Engineer: The surface this minibinder covers combines a helical face, neighbouring loops and a short stretch of strand on an ABM domain-containing protein from Cytophagales.

The target sequence is: MFNYLGNFSTKKYNTINEYNQIKKYILLTIRTNPKSTLTMISRQWKCILKEDAQDQYINFLNHVVFKNARALPGFVHADILKRRTPDGLEFLVITLWESLESIEAFAGKDISKAMVPEEAQRMMVSFDKTVEHFEVL

The 89-residue binder starts as: NPLSEEEKDFLVDEILEKYREYREAIQKGASAREIVAIRRELQEMLVFLVERNGGDKESVKEKLKTKFEKVSPDNSPNEEYILRMVDRL

Modelled complex:
Amino acid sequence: MFNYLGNFSTKKYNTINEYNQIKKYILLTIRTNPKSTLTMISRQWKCILKEDAQDQYINFLNHVVFKNARALPGFVHADILKRRTPDGLEFLVITLWESLESIEAFAGKDISKAMVPEEAQRMMVSFDKTVEHFEVL
Amino acid sequence: NPLSEEEKDFLVDEILEKYREYREAIQKGASAREIVAIRRELQEMLVFLVERNGGDKESVKEKLKTKFEKVSPDNSPNEEYILRMVDRL
């Protein structure tokens, strides 16, 4: 609800036409000179879940894991993907981060080691002991 | 062609509003497509400001910090993170 400097913007530009002309000029100039992007990191981890644990695990991820991740300034997004395999119900948990450094605030210094609490382990048949990290292009 | 001080002030205001939009989209769990689109626009604006300020990231960070202090007296960890985005450009 709060508008950053709404009064400042209105004060500097007295008409919406003036505002739109400046905005158009800046955006057009930006578009003609693309530069390297701030590379995000995709953090990916898999487990095989017990057949009856799907709703419980989704709830745990959303209300504990992702809630804690959203409190960190480097967090961007989370996805939960699933598929059936011959070994059971596979979950792929993907979180998107601004940098490897921002992941350390979530996962600690050894970001590649999976830290799976006993509560979550009880929902699983098996789980990856490592976590993979990829640069987003 | 360098930006005037007025154009810089305009762009800083727009960047801060875009950053607020970005953080709100994350906090409310918007789709990845929406969040990434906002982030891409924010990044383009930051790159443009740094380039038109002679590549001077420290001057850009100071302008952003000064604007945050005027608008948000409670100093938020989110303010600090946009400065880190500038550093990583």

Analyst: Every structure here, and every gain, loss or tie, is a computational estimate rather than a measurement. Each round mutates the baseline, meaning the best binder so far.

Engineer: The first round pairs R84K with R88E in binder helix 4. Arg84 grazes target Glu101, while Arg88 rests on target Leu38 and holds target Glu98 by a salt bridge and a backbone hydrogen bond. Is tighter binding predicted?

Analyst: No, far weaker, and no reliable pose emerges. Reversing the charge beside target Glu98 plausibly causes repulsion, though the two mutations aren't separated.

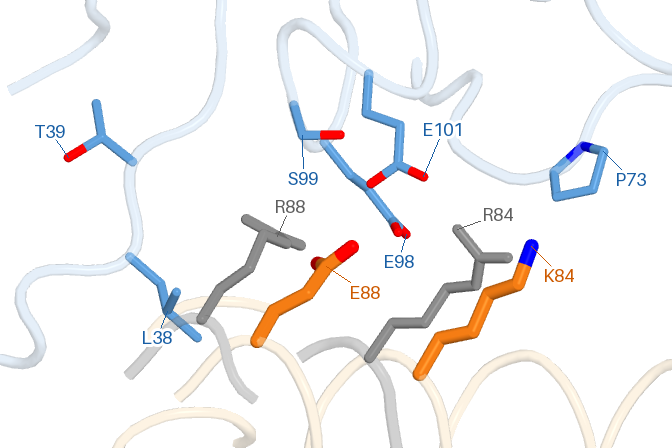
R88E and R84K near target Leu38, Glu98 and Glu101, with old side chains gray, new ones orange and target residues blue. Each close-up shows one of several predicted models, with close polar atoms joined by dashes; some don't hold up in repeat predictions, and the text doesn't count them.

Engineer: N1D changes the binder's first residue, which has no lasting target contact. Gain, loss or neutral?

Analyst: Neutral, as predicted, so the baseline stays. Asp1 is also unengaged. Elsewhere, binder Arg52 gains a hydrogen bond to target Tyr25, while binder Glu14 leaves target Tyr19.

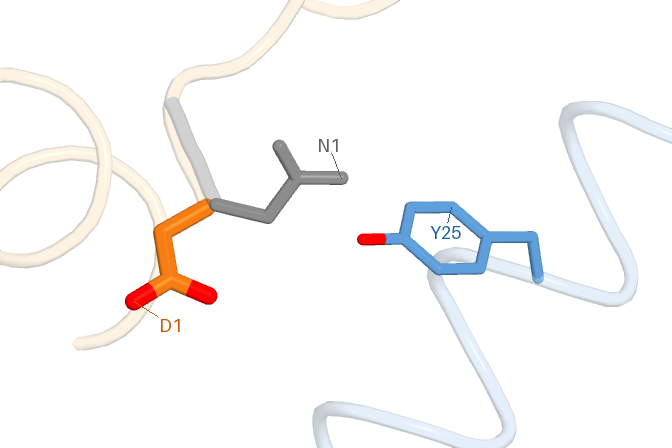
N1D, shown with target Tyr25.

Engineer: Arg39, in binder helix 2, forms a salt bridge with target Glu98, lies against target Met40 and hydrogen-bonds to the backbone of target Leu38. The binder's terminal Leu89 also touches that leucine. What do R39K and L89A do?

Analyst: Predicted binding becomes much weaker, with no dependable placement. Lysine keeps the charge but may not bridge both partners as arginine does, and trimming Leu89 could contribute.

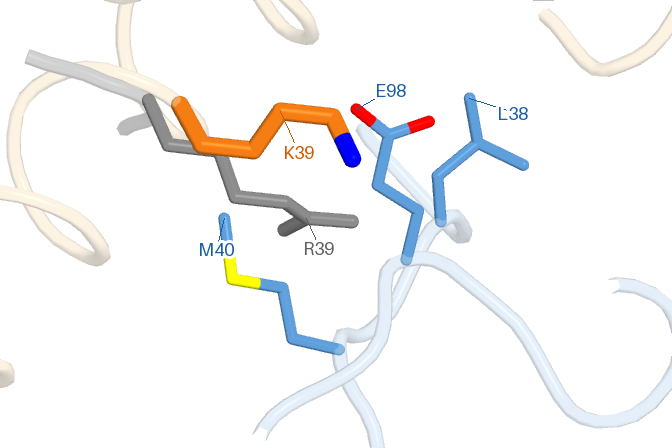
R39K beside target Leu38, Met40 and Glu98.

Engineer: R52L changes a helix 2 residue that brushes target Tyr25, and R88Y replaces the arginine on target Leu38 and Glu98. How does the pair stack up against the baseline?

Analyst: Far behind in the predictions, and its pose is uncertain. Tyrosine cannot form the salt bridge, a likely cost, although R52L may share the blame.

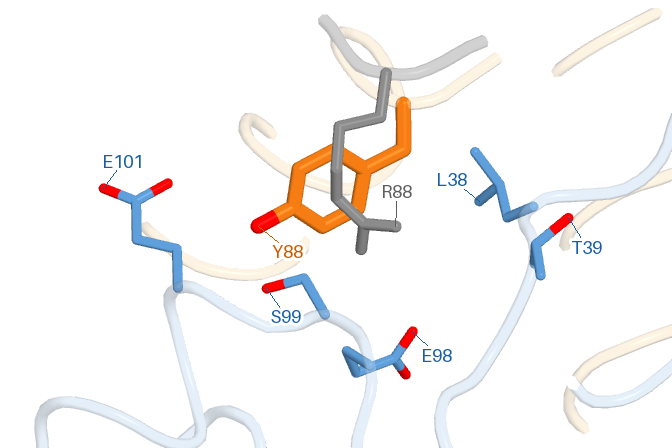
R88Y laid onto the earlier design's pose, near target Leu38 and Glu98.

Engineer: R39I alone replaces the helix 2 arginine that meets target Leu38, Met40 and Glu98. Should it be avoided?

Analyst: Yes, computed binding drops sharply, leaving no convincing pose. This isolates binder Arg39 and suggests that a short hydrophobic side chain cannot replace its reach and polar bonds.

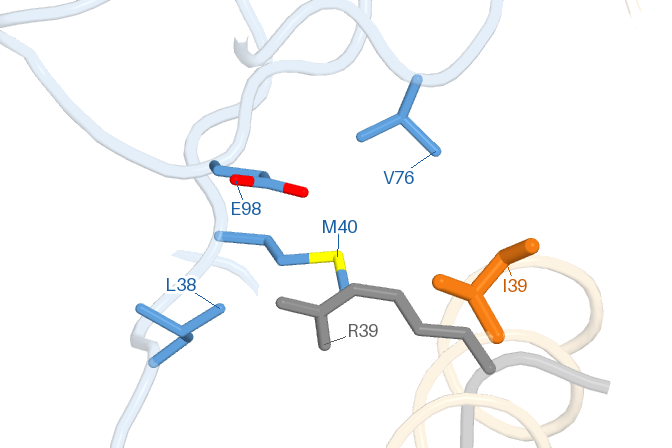
R39I among target Leu38, Met40, Val76 and Glu98.

Engineer: In binder helix 1, Asp9 has no stable contact, and Ile26 sits against target Phe75 and Val76. If the baseline acquires D9K and I26V, which way would binding move?

Analyst: Steeply downward, by prediction, with no trustworthy pose. Altered surface charge or reduced packing could be responsible, but the contacts don't settle it.

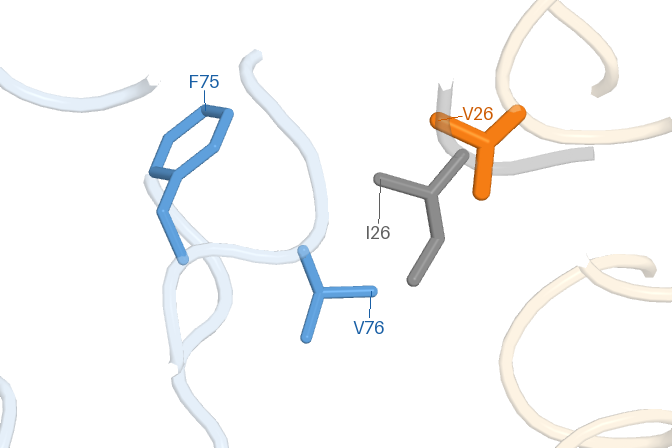
I26V next to target Phe75 and Val76.

Engineer: Met85, in binder helix 4, leans on target Leu38. Does M85L bind more tightly?

Analyst: No, modelled binding is weaker and the placement is unresolved. Branched leucine may fit this spot less easily than flexible methionine.

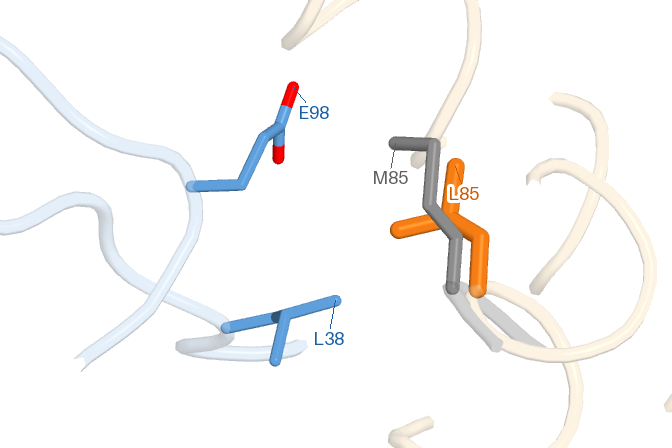
M85L with target Leu38 and Glu98.

Engineer: Gln27 in binder helix 1 hydrogen-bonds to the backbone of target Arg70, and Glu51 in helix 2 forms a salt bridge with target Lys35. How would you label Q27W with E51D?

Analyst: Predicted neutral, so neither is kept. Trp27 only skims target Arg70 and Asp51 has no steady partner, suggesting that both original bonds are dispensable.

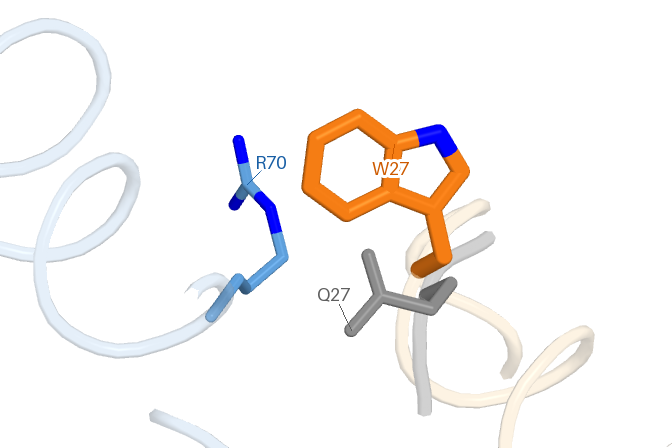
Q27W beside target Arg70.

Engineer: Phe10, in binder helix 1, lies against target Tyr19. What follows from F10V?

Analyst: Predicted binding strengthens, making this the baseline. Val10 meets target Tyr19, Ile22, Lys23 and Ile26, and binder Glu7, Leu11 and Glu14 gain contacts on that helix, although binder Met85 loses its packing. The smaller side chain probably lets the helices settle closer.

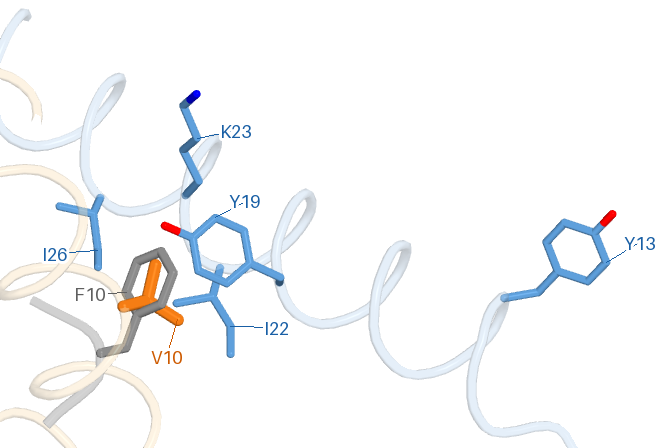
F10V with target Tyr19, Ile22, Lys23 and Ile26.

Engineer: S4K alters a loop residue with no regular contact, while R88G removes the side chain now touching target Leu38, Ser99 and the Glu98 backbone. Where does that stand against the baseline?

Analyst: Behind it, as computed. Gly88 hardly reaches target Leu38, the pose shifts, and binder Arg39 loses its hydrogen bond there. Arg88 may help position the binder, though S4K isn't tested alone.

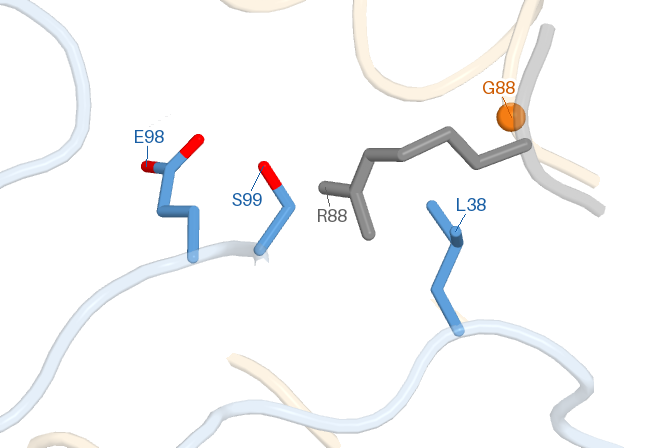
R88G near target Leu38, Glu98 and Ser99.

Engineer: Tyr81, in binder helix 4, currently rests on target Pro73. Is Y81F one to avoid?

Analyst: No, it boosts predicted binding and joins the baseline. Phe81 contacts target Pro73, Gly74 and Glu98. Shedding the hydroxyl may let the ring sit more snugly against these loops.

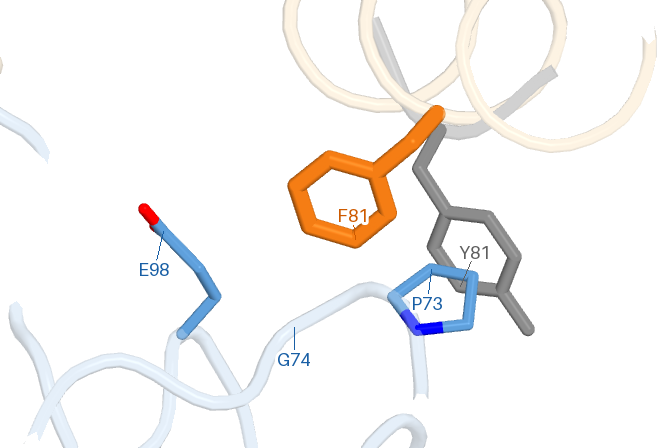
Y81F with target Pro73, Gly74 and Glu98.

Engineer: Glu17, in binder helix 1, touches target Tyr4. Where would E17D move binding?

Analyst: Probably nowhere. The prediction is about flat, and the baseline stands. The shorter Asp17 loses that contact, which apparently contributes little.

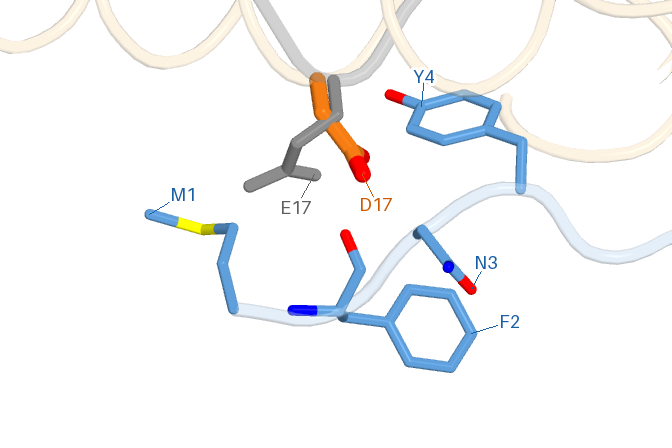
E17D near target Met1 through Tyr4.

Engineer: Arg23 in binder helix 1 now lightly touches target Arg70, Leu72 and Phe75, and Arg84 in helix 4 grazes target Glu101. Do R23K and R84L tighten binding?

Analyst: No, it is predicted to be far weaker. Neither replacement keeps a steady contact, and binder Ile26 leaves target Phe75, despite new bonds from helix 2. Such light original contacts don't readily explain so large a loss, and either mutation could cause it.

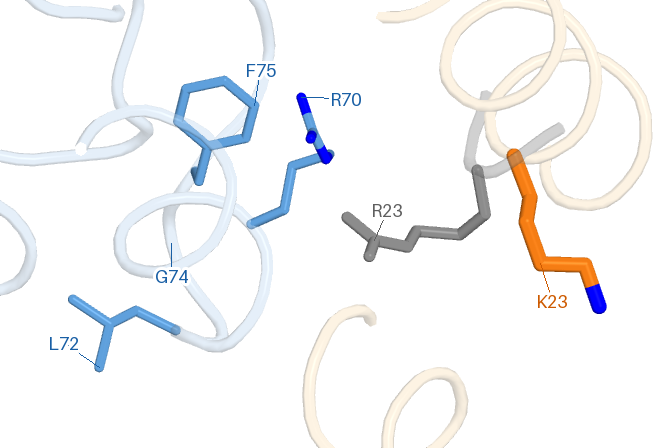
R23K with target Arg70, Leu72, Gly74 and Phe75.

Engineer: Gln43, in binder helix 2, lies against target Thr37 and Leu38, bonding to the latter's backbone. Binder Arg88 holds target Leu38 and Glu98. Is Q43R with R88Q a gain, a loss or neutral?

Analyst: A large predicted loss. Arg43 merely brushes target Glu98, and Gln88 target Pro73. The pose shifts, and binder Tyr22 and Ile26 lose their partners. Removing two sets of anchoring bonds probably unseats the binder.

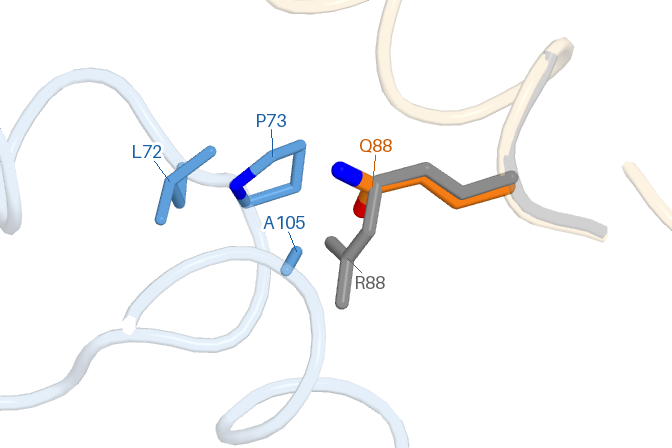
R88Q with the old binder laid onto the new pose, near target Leu72, Pro73 and Ala105.

Engineer: I26V returns, now with I35V in helix 2. Binder Ile26 covers target Phe75 and Val76, while binder Ile35 just reaches target Val76 and His77. How does this compare with the baseline?

Analyst: Ahead in the predictions, so both carry forward. Val26 keeps its partners, Val35 settles on target Val76, and binder Arg23 bonds to the backbones of target Leu72 and Phe75. Smaller side chains may allow a closer fit. Valine at 26 is tolerated here, so the earlier loss may reflect D9K or the different background.

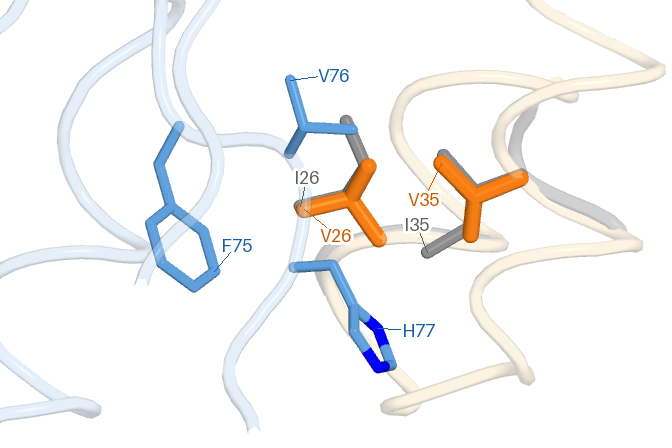
I26V and I35V beside target Phe75, Val76 and His77.

Engineer: Arg20, in binder helix 1, has no consistent target partner. Should R20Y be avoided?

Analyst: Not necessarily. It is computed as neutral, though it isn't kept. Tyr20 reaches target Tyr4, and binder Arg23 trades a backbone bond from target Phe75 to Arg70. Again, touching target Tyr4 seems to matter little.

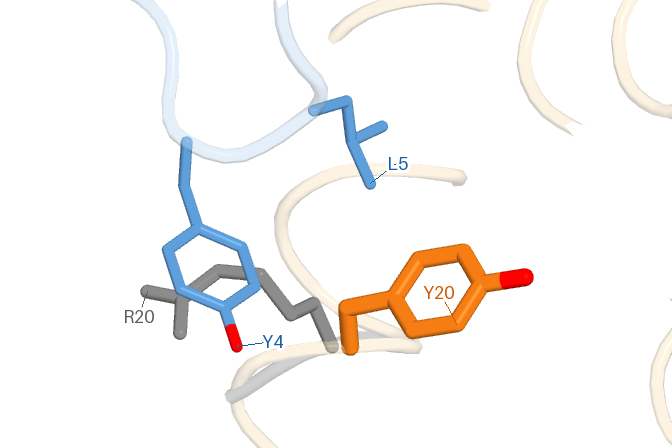
R20Y near target Tyr4 and Leu5.

Engineer: Binder Glu17 now lacks a steady contact, and Ala32 in binder helix 2 touches target His77. With E17R and A32K, which way would binding go?

Analyst: Upward, the predictions say, and both are kept. Lys32 still touches target His77, adds a hydrogen bond to it through its own backbone, and forms a salt bridge with target Asp79. Arg17 only grazes target Tyr19. Binder Gln43 gains a bond to target Ser36, while binder Glu51 loses its salt bridge. The new charge pair is a plausible cause, but neither mutation is isolated.

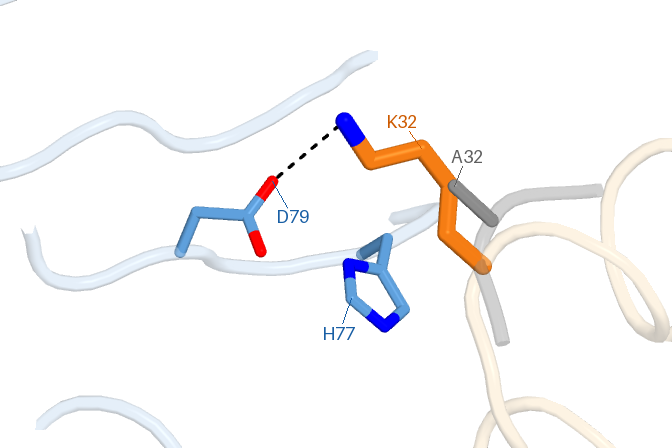
A32K beside target His77 and Asp79.

Engineer: Which design is best overall?

Analyst: That one, carrying F10V, E17R, I26V, A32K, I35V and Y81F. It is predicted to bind far better than the start, with a confidently modelled interface.

Its sequence is: NPLSEEEKDVLVDEILRKYREYREAVQKGASKREVVAIRRELQEMLVFLVERNGGDKESVKEKLKTKFEKVSPDNSPNEEFILRMVDRL

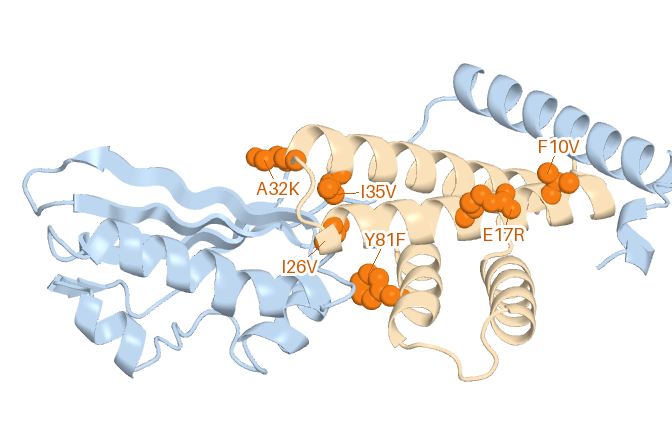
The final complex, with the target pale blue, the binder pale orange and side chains that differ from the start as orange spheres.

Engineer: What does this target want from a binder?

Analyst: The predictions favor arginines at binder positions 39 and 88, pairing with target Glu98 and bonding to exposed backbone. Binder Tyr22 and Gln43 add hydrogen bonds, while Met85 and Leu89 cover target Leu38. They also favor compact hydrophobic side chains: valine at binder position 10 against the target helix, valines at 26 and 35 near target Val76, and phenylalanine at 81 on target Pro73. Binder Arg23 along that loop and Lys32 opposite target Asp79 look useful, though that evidence comes from paired mutations.

They argue against replacing binder Arg39 or putting leucine at 85, and every variant lacking Arg88 fares worse. Reaching for target Tyr4 brings no clear predicted benefit.